Our target is a four helix bundle protein, with this sequence: MEKIMKIKSYKDLNIWKRSIVVVKDIYKITKNFPKEEIYGLTSQLRKSAVSIPSNIAEGFARFYNKEYRKFLFISLGSCAELSTQIIIALRLGYLESKEADRLLNKIDEISKMTMSLIKRLNILSND

We start from this antibody Fv, numbered sequentially along each chain: VH: EVQLVESGGGLIQPGGSLRLSCAASGLTLSSNDMSWVRQAPGKGLEWVSVIEDSGSTYYADSVKGRFTISRDNSKNTLYLQMNSLRAEDTAVYYCARGYLIFDSWGQGTLVTVSS VL: DIQMTQSPSSLSASVGDRVTITCQASQDINGFVNWYQQKPGKAPKLLIYDADNLKTGVPSRFSGSGSGTDFTFTISSLQPEDIATYYCQQGEILPATFGQGTRLEIK

The two are predicted to dock like this:
Amino acid sequence: MEKIMKIKSYKDLNIWKRSIVVVKDIYKITKNFPKEEIYGLTSQLRKSAVSIPSNIAEGFARFYNKEYRKFLFISLGSCAELSTQIIIALRLGYLESKEADRLLNKIDEISKMTMSLIKRLNILSND
Amino acid sequence: EVQLVESGGGLIQPGGSLRLSCAASGLTLSSNDMSWVRQAPGKGLEWVSVIEDSGSTYYADSVKGRFTISRDNSKNTLYLQMNSLRAEDTAVYYCARGYLIFDSWGQGTLVTVSS
Amino acid sequence: DIQMTQSPSSLSASVGDRVTITCQASQDINGFVNWYQQKPGKAPKLLIYDADNLKTGVPSRFSGSGSGTDFTFTISSLQPEDIATYYCQQGEILPATFGQGTRLEIK
């Protein structure tokens, strides 16, 4: 099954563009975390955030839609991981509730758009 | 061939409840995403709800908390439970296969909400 | 939510004419626009998905193009049976949203 050829670069995907913004947001907010978290929660949040656009890009580079969908599911897993880590940061008092909600909403939108793309790739495979 | 047949529409007073059914043949509901899409008389199309093959459900803001999408896999039938009906819910309700691409549609069932 | 603005609201054309309908999304939708035909008194029918993919069994006179926010639906040579209302719909993210429709009539 061929990948979607109408989008010429992963950089054109809305899920990639929006996930890059989330990475910037995570690096910004984690600058204010306690120094003892540098190798703890700060590192975990940054890793999870970077994983989202990285797996979108890797999936796009794959020739087969089956592999593309696999990496998109990995990105969804990273969205869930990041959301959980944001909730942990909120409960530890490292984030204000307004900022946490804004980040969680952005991640939720990325997740929904990513699922839409996965379902689109399934339909194209069946047709 | 896919066939979707809606039923259960009718005249109801505001605040009332109604359950729509969509009998499917030519597809298995548990293997497909299924949506309800409505069309007010003389108006355009509005997505209402979807149930995923997994069973996860999503709703338009206009119906959230009032409508419930469900299915009975043994009867291969999709349902829309509509509670607290309002005049603006008056529409033809279509059953459709799909999440964001609606490639098969029923013929619709009319729901009229008026005093 | 993503708004879909369809133009024109109605049009009349003669058999054999080239007909063009446009649709604009309120934000970039990656070319994920679908086009439906709804004949009077009937359910909608999917013609084109993801901007330019013709659904199996749909006549080749129907086509679509566009990307980003601006999309076009074309009937290359209008036929009498093409009397219908045409809808665009974005497929990027829930909730699915439709244009307001274009009513096409034959002169």

Every structure and binding outcome here is a computed prediction, and none has been measured.

Let's begin with heavy E52D, in CDR-H2, where the glutamate lies against target K119 and forms a salt bridge with it. The bottom line on E52D is improved predicted binding, so this variant becomes the incumbent, the design we build on and compare against. Aspartate makes the same contacts. Being one methylene shorter, it may hold the lysine with less flexibility to give up, though the contacts alone don't explain the gain.

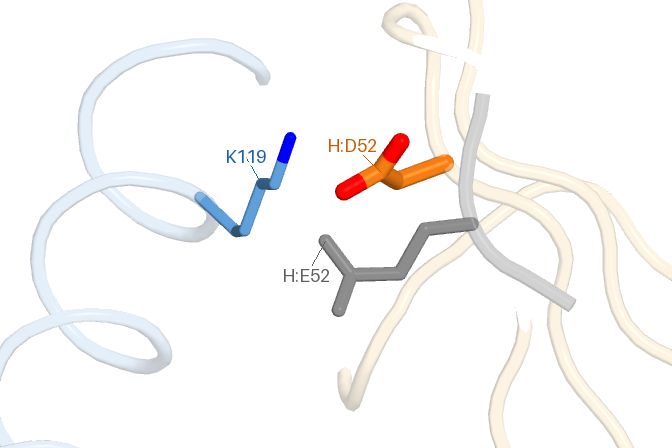
Heavy E52D beside target K119, with the old side chain in gray, the new one in orange and the target in blue. The close-ups each come from a single predicted structure, whose polar contacts are dashed; the description keeps to bonds found in a majority of the models.

Next we combine heavy D33S, heavy G98A and light L94F. Heavy D33, in CDR-H1, also forms a salt bridge with target K119. Heavy G98 has no stable contact, and light L94 only grazes target S116. These changes seem to hurt predicted binding badly, and the incumbent stays. The variant cannot be placed reliably on the target. I suspect the lost charge beside K119, but the other changes could contribute.

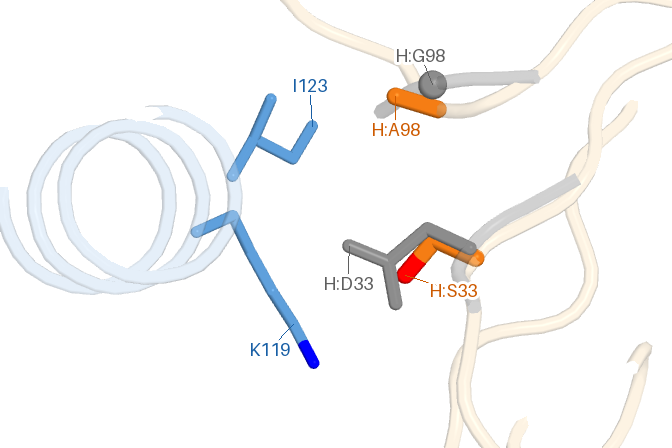
Heavy D33S and G98A, laid onto the earlier design's pose, with target K119 and I123.

Now take heavy L100V, in CDR-H3, where leucine rests on target S116. Set against the incumbent, it is predicted to bind far better, and we carry it forward. Valine keeps that contact, while light D28 loses its salt bridge to target K17 and light E92 loses a backbone hydrogen bond to S116. Nothing there accounts for the improvement. Perhaps a shorter, beta-branched side chain fits more comfortably against the helix.

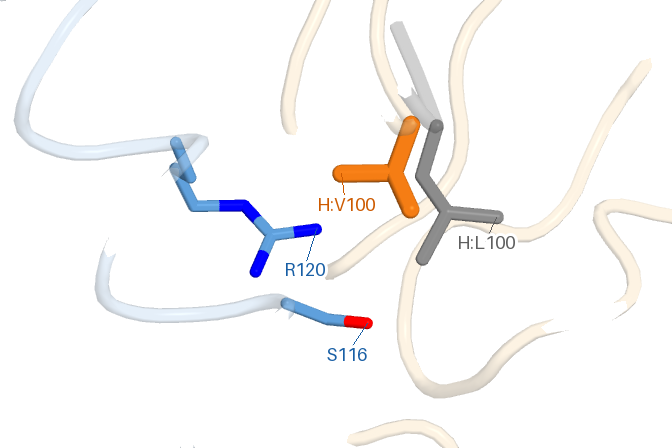
Heavy L100V with target S116 and R120.

Our next variant has heavy D53Q, light F32D and light D52S. Heavy D53 pairs with the charge of target K119, light F32 lies against target I7 and R120, and light D52 skims target I4 and K6. In the prediction, these changes seem to hurt a great deal, so we discard them. No dependable binding arrangement emerges. Losing an aromatic surface and losing a salt bridge are both plausible causes, and we cannot separate them.

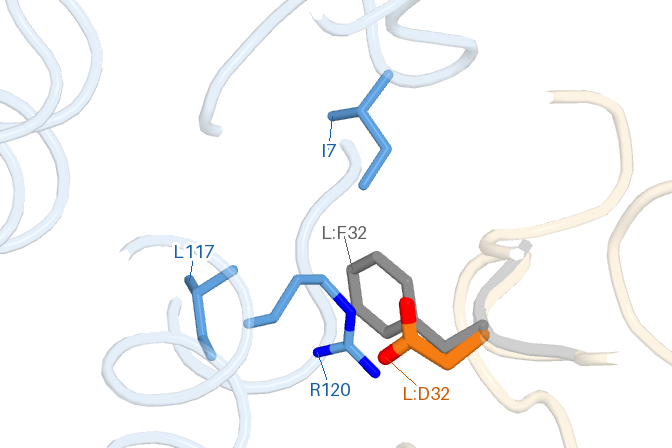
Light F32D, laid onto the earlier design's pose, with target I7, L117 and R120.

What about light N30D? This CDR-L1 asparagine touches target I7 and hydrogen bonds to target N14, as well as to the backbone of D12 and N14. On assessment, the variant is expected to perform like the incumbent, which stays. Aspartate keeps the bonds to N14 and sits against target I7, L13 and N14, but loses the bond to D12, presumably because its side chain cannot donate one. Elsewhere, heavy I101 reaches target R120 and light D52 pairs with target K6. The gains and the loss may cancel.

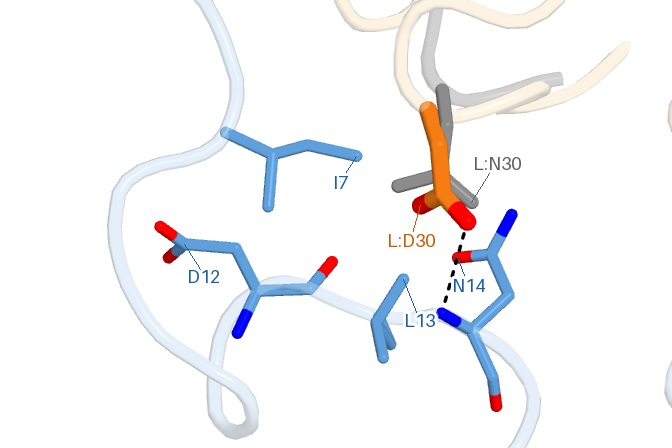
Light N30D among target I7, D12, L13 and N14.

Over in CDR-L3 we have light E92Q. The glutamate hydrogen bonds to target N14 and leans on target M113. E92Q leaves predicted binding essentially unchanged and is not adopted. Glutamine keeps the methionine contact without the hydrogen bond. Meanwhile, light Q27 bonds to target R18 and light N30 settles against target L13 and N14, possibly compensating. The negative charge here looks dispensable.

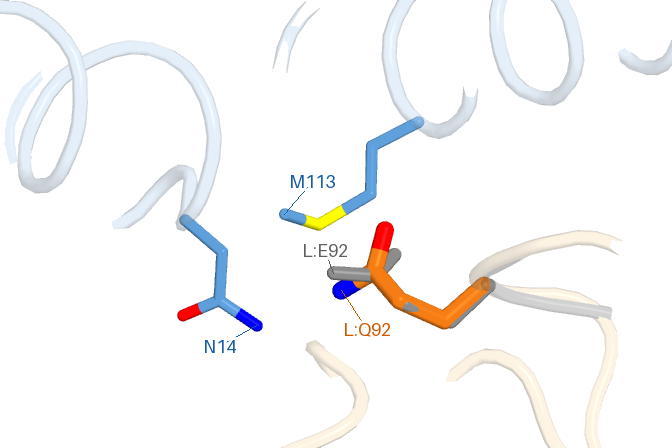
Light E92Q with target N14 and M113.

Now consider heavy V100L, heavy D103V and light I93P together. Heavy V100 sits on target S116, heavy D103 just brushes target I123, and light I93 covers target K112 and M113. The bottom line is much poorer predicted binding, and we keep the incumbent. Leucine still meets S116, and heavy V103 and R97 both engage I123, but proline leaves M113 and only skims K112 and S116. Undoing the favorable valine at heavy 100 probably costs something, and proline may add to that by removing hydrophobic contact and constraining the loop.

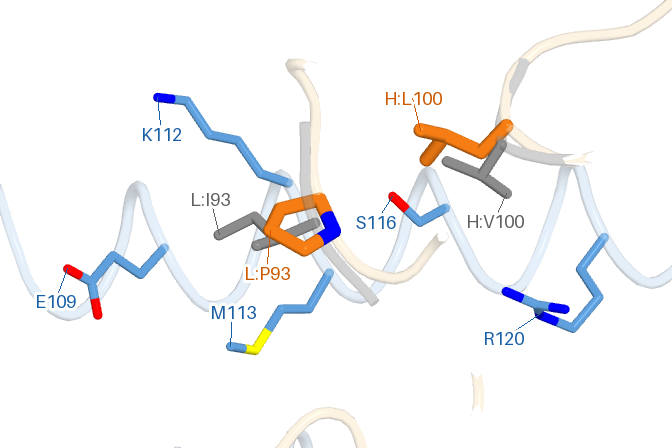
Light I93P and heavy V100L with target E109, K112, M113, S116 and R120.

The next variant joins heavy D103V to light N30D and light E92Q. Recall that heavy D103 hardly reaches target I123, light N30 contacts target I7, D12 and N14, and light E92 contacts target N14 and M113. This combination seems to help predicted binding, and all three changes enter the incumbent.

Heavy V103 and R97 now lie against I123, and heavy V100 and I101 against target R120, though heavy Y99 leaves target M115. Light D30 holds target L13 and N14, and light Q92 keeps M113. Each light change was neutral alone, so the hydrophobic valine beside I123 is a tempting explanation, but we have not seen it in isolation and the changes may cooperate.

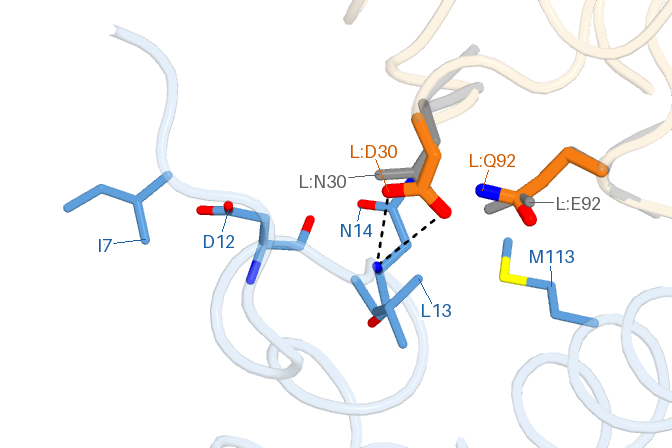
Light N30D and E92Q with target I7, D12, L13, N14 and M113.

From there we try D28H, Y49L and Q92W, all in the light chain. D28 contacts target N14 and has its salt bridge to target K17 again, framework Y49 touches target L124, and Q92 touches target M113. Against the incumbent, the prediction is far worse, so none is kept. Histidine retains only a backbone bond to N14, leucine still meets L124, and tryptophan spans N14 and M113, adding a backbone bond to target S116. However, heavy V100, heavy I101 and light D30 each lose contact surface. The bulky tryptophan may shift the fit, although either companion could be responsible.

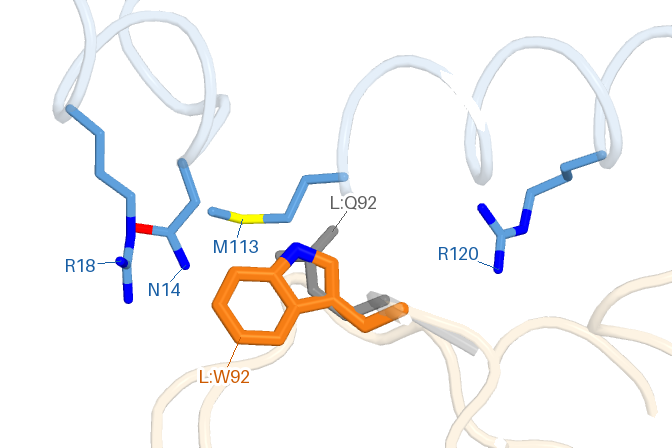
Light Q92W with target N14, R18, M113 and R120.

Next come heavy D52E, heavy G98R and light D30N. Heavy D52 pairs with target K119, heavy G98 grazes target I123, and light D30 holds target L13 and N14. These changes seem to hurt modelled binding, and the incumbent stands. Glutamate keeps the salt bridge, asparagine regains target I7 and D12, and arginine reaches target S125 and pairs with target D127. Yet heavy R97 leaves I123, and heavy V100 and I101 leave target R120. Arginine may disturb CDR-H3, and reversing the helpful E52D probably costs something too.

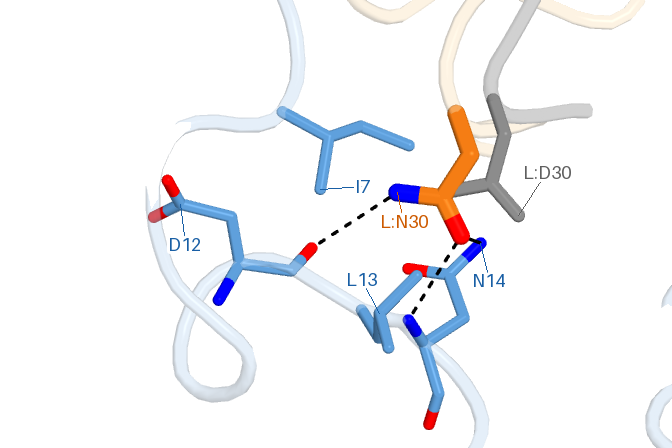
Light D30N with target I7, D12, L13 and N14.

Now for heavy D53E, heavy Y99F and light Q92F. Heavy D53 forms a salt bridge with target K119, heavy Y99 lies across target S116 and K119, and light Q92 meets target M113. Once assessed, this variant is predicted to underperform the incumbent, and we drop it. Glutamate loses the salt bridge and merely brushes target N122. Heavy F99 adds target M115, and light F92 adds target N14, while light D28 loses its hold on that asparagine. The extra hydrophobic contact may not repay the lost polar interactions.

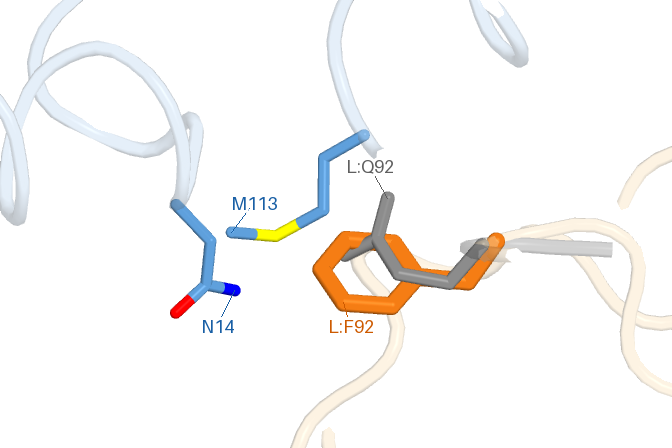
Light Q92F with target N14 and M113.

Heavy S54G changes a CDR-H2 serine that has no lasting contact with the target. It leaves computed binding about where it was, so serine stays. Glycine finds no partner either, and light D30 picks up target I7. The serine side chain apparently contributes little.

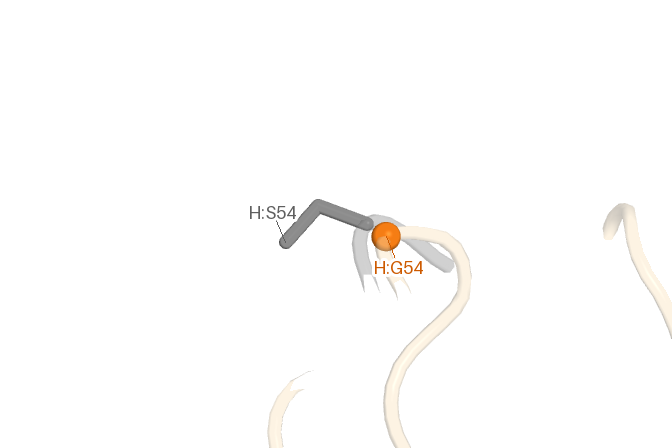
Heavy S54G, with no target residue near enough to draw.

In CDR-H1, heavy S31K replaces another serine without a steady partner. The bottom line is that predicted binding is essentially unaffected, and the incumbent remains. Lysine doesn't engage the target, so its charge probably sits too far away to matter.

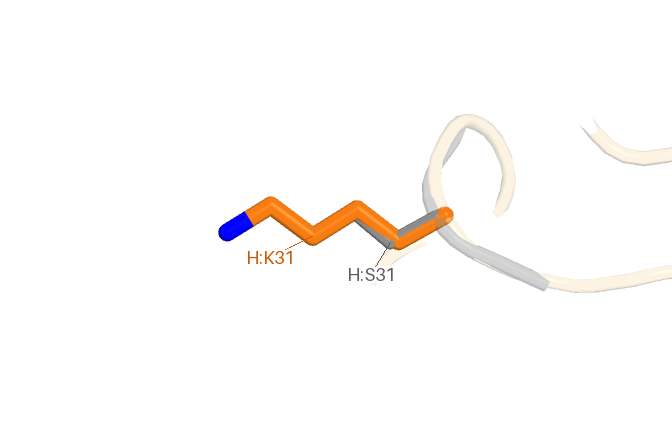
Heavy S31K, with no target residue close enough to show.

Let's turn to heavy D33A with light D28E and light D30F. Heavy D33 pairs with target K119, light D28 engages target N14 and K17, and light D30 touches target L13 and hydrogen bonds to N14. This set seems to hurt predicted binding severely, and we leave it behind. Alanine loses K119, glutamate keeps only the backbone bond to N14, and phenylalanine lies against target D12 and L13 without the old hydrogen bonds. Stripping polar interactions from both patches is the likely cause, though we cannot apportion the loss.

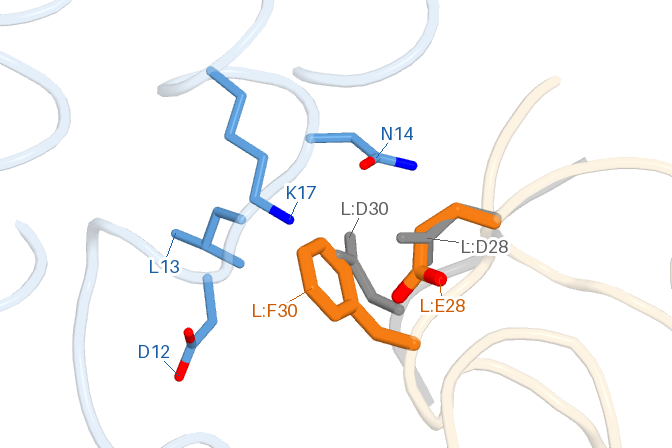
Light D30F and D28E with target D12, L13, N14 and K17.

What happens with light D28S alone? The aspartate touches target N14, bonds to it through the backbone and pairs with target K17. Compared with the incumbent, predicted binding is about equivalent, so we keep aspartate. Serine retains just the backbone bond, and light Q27 gains a hydrogen bond to target R18. This suggests that the K17 salt bridge is expendable, and that its loss alone is unlikely to explain the earlier variants with histidine or glutamate here.

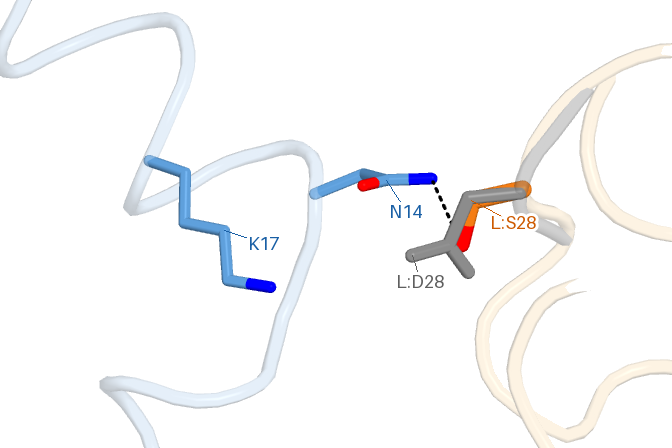
Light D28S with target N14 and K17.

Back in CDR-H3, heavy I101L alters a residue resting against target R120 and L124. The change seems to do next to nothing for predicted binding, and isoleucine stays. Leucine keeps L124 and trades R120 for target I123, while heavy V100 also leaves R120. Similar hydrophobic side chains may simply cover this patch equally well.

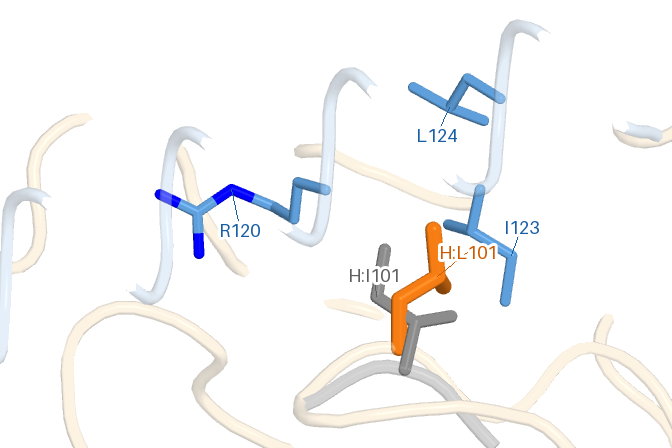
Heavy I101L with target R120, I123 and L124.

Then there is light D52Y, in CDR-L2, where the aspartate has no consistent target contact. On assessment, we expect it to perform like the incumbent, so it is not taken up. Tyrosine reaches target K6, while light D28 sits less closely against target N14. A contact at this edge appears to add little overall.

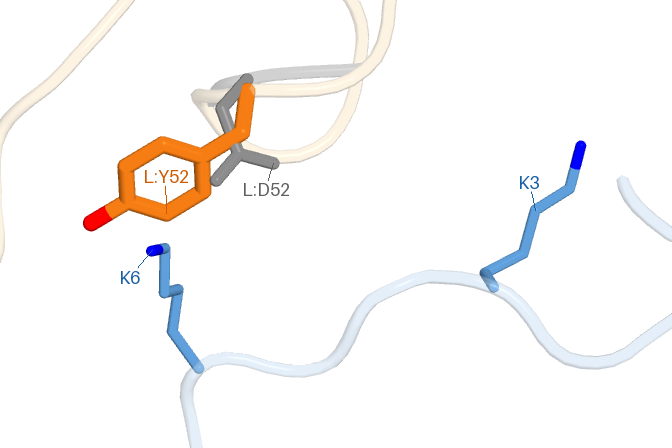
Light D52Y with target K3 and K6.

The best design overall therefore carries heavy E52D, L100V and D103V, with light N30D and E92Q. It is predicted to bind far better than the starting antibody, and its interface is modelled with confidence. Here is its sequence: VH: EVQLVESGGGLIQPGGSLRLSCAASGLTLSSNDMSWVRQAPGKGLEWVSVIDDSGSTYYADSVKGRFTISRDNSKNTLYLQMNSLRAEDTAVYYCARGYVIFVSWGQGTLVTVSS VL: DIQMTQSPSSLSASVGDRVTITCQASQDIDGFVNWYQQKPGKAPKLLIYDADNLKTGVPSRFSGSGSGTDFTFTISSLQPEDIATYYCQQGQILPATFGQGTRLEIK

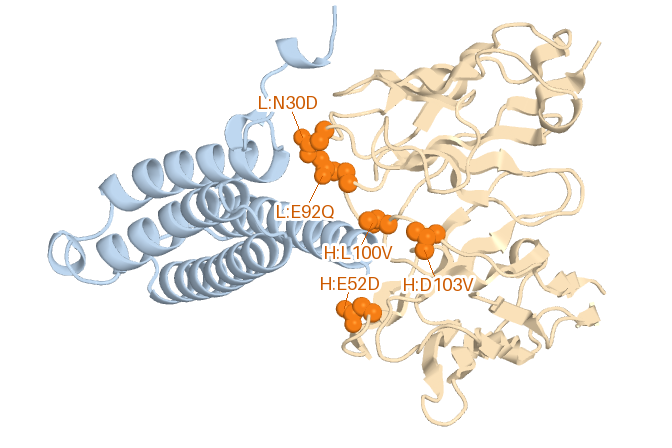
The whole final complex, with the target in pale blue, the binder in pale orange and side chains that differ from the start as orange spheres.

So what does this target want? The predictions favor short acidic side chains around target K119, supplied by heavy D33, D52 and D53, with aromatic heavy Y99 alongside. Along target S116, R120, I123 and L124, they favor compact hydrophobic residues in CDR-H3: valine at heavy 100, isoleucine or leucine at 101 and, less certainly, valine at 103. The clearest evidence, from single changes, supports heavy D52 and V100.

In the light chain, the favored design surrounds target R120 with aromatic F32, acidic D50 and the backbone of G91, and sets Y49 against target L124. It offers target N14 a small hydrogen-bonding side chain at light 30, and covers target M113 with light Q92 and hydrophobic I93. There appears to be some freedom at heavy 31 and 54 and light 52, and serine is tolerated at light 28.

The predictions argue against glutamate at heavy 52 and leucine at heavy 100. From combined changes only, they also caution against replacing heavy D33, D53 or G98 or light F32, putting large aromatics at light 30 or 92, and putting proline at light 93. Above all, they favor preserving the fit at the center of the interface over reaching for extra contacts at its edge.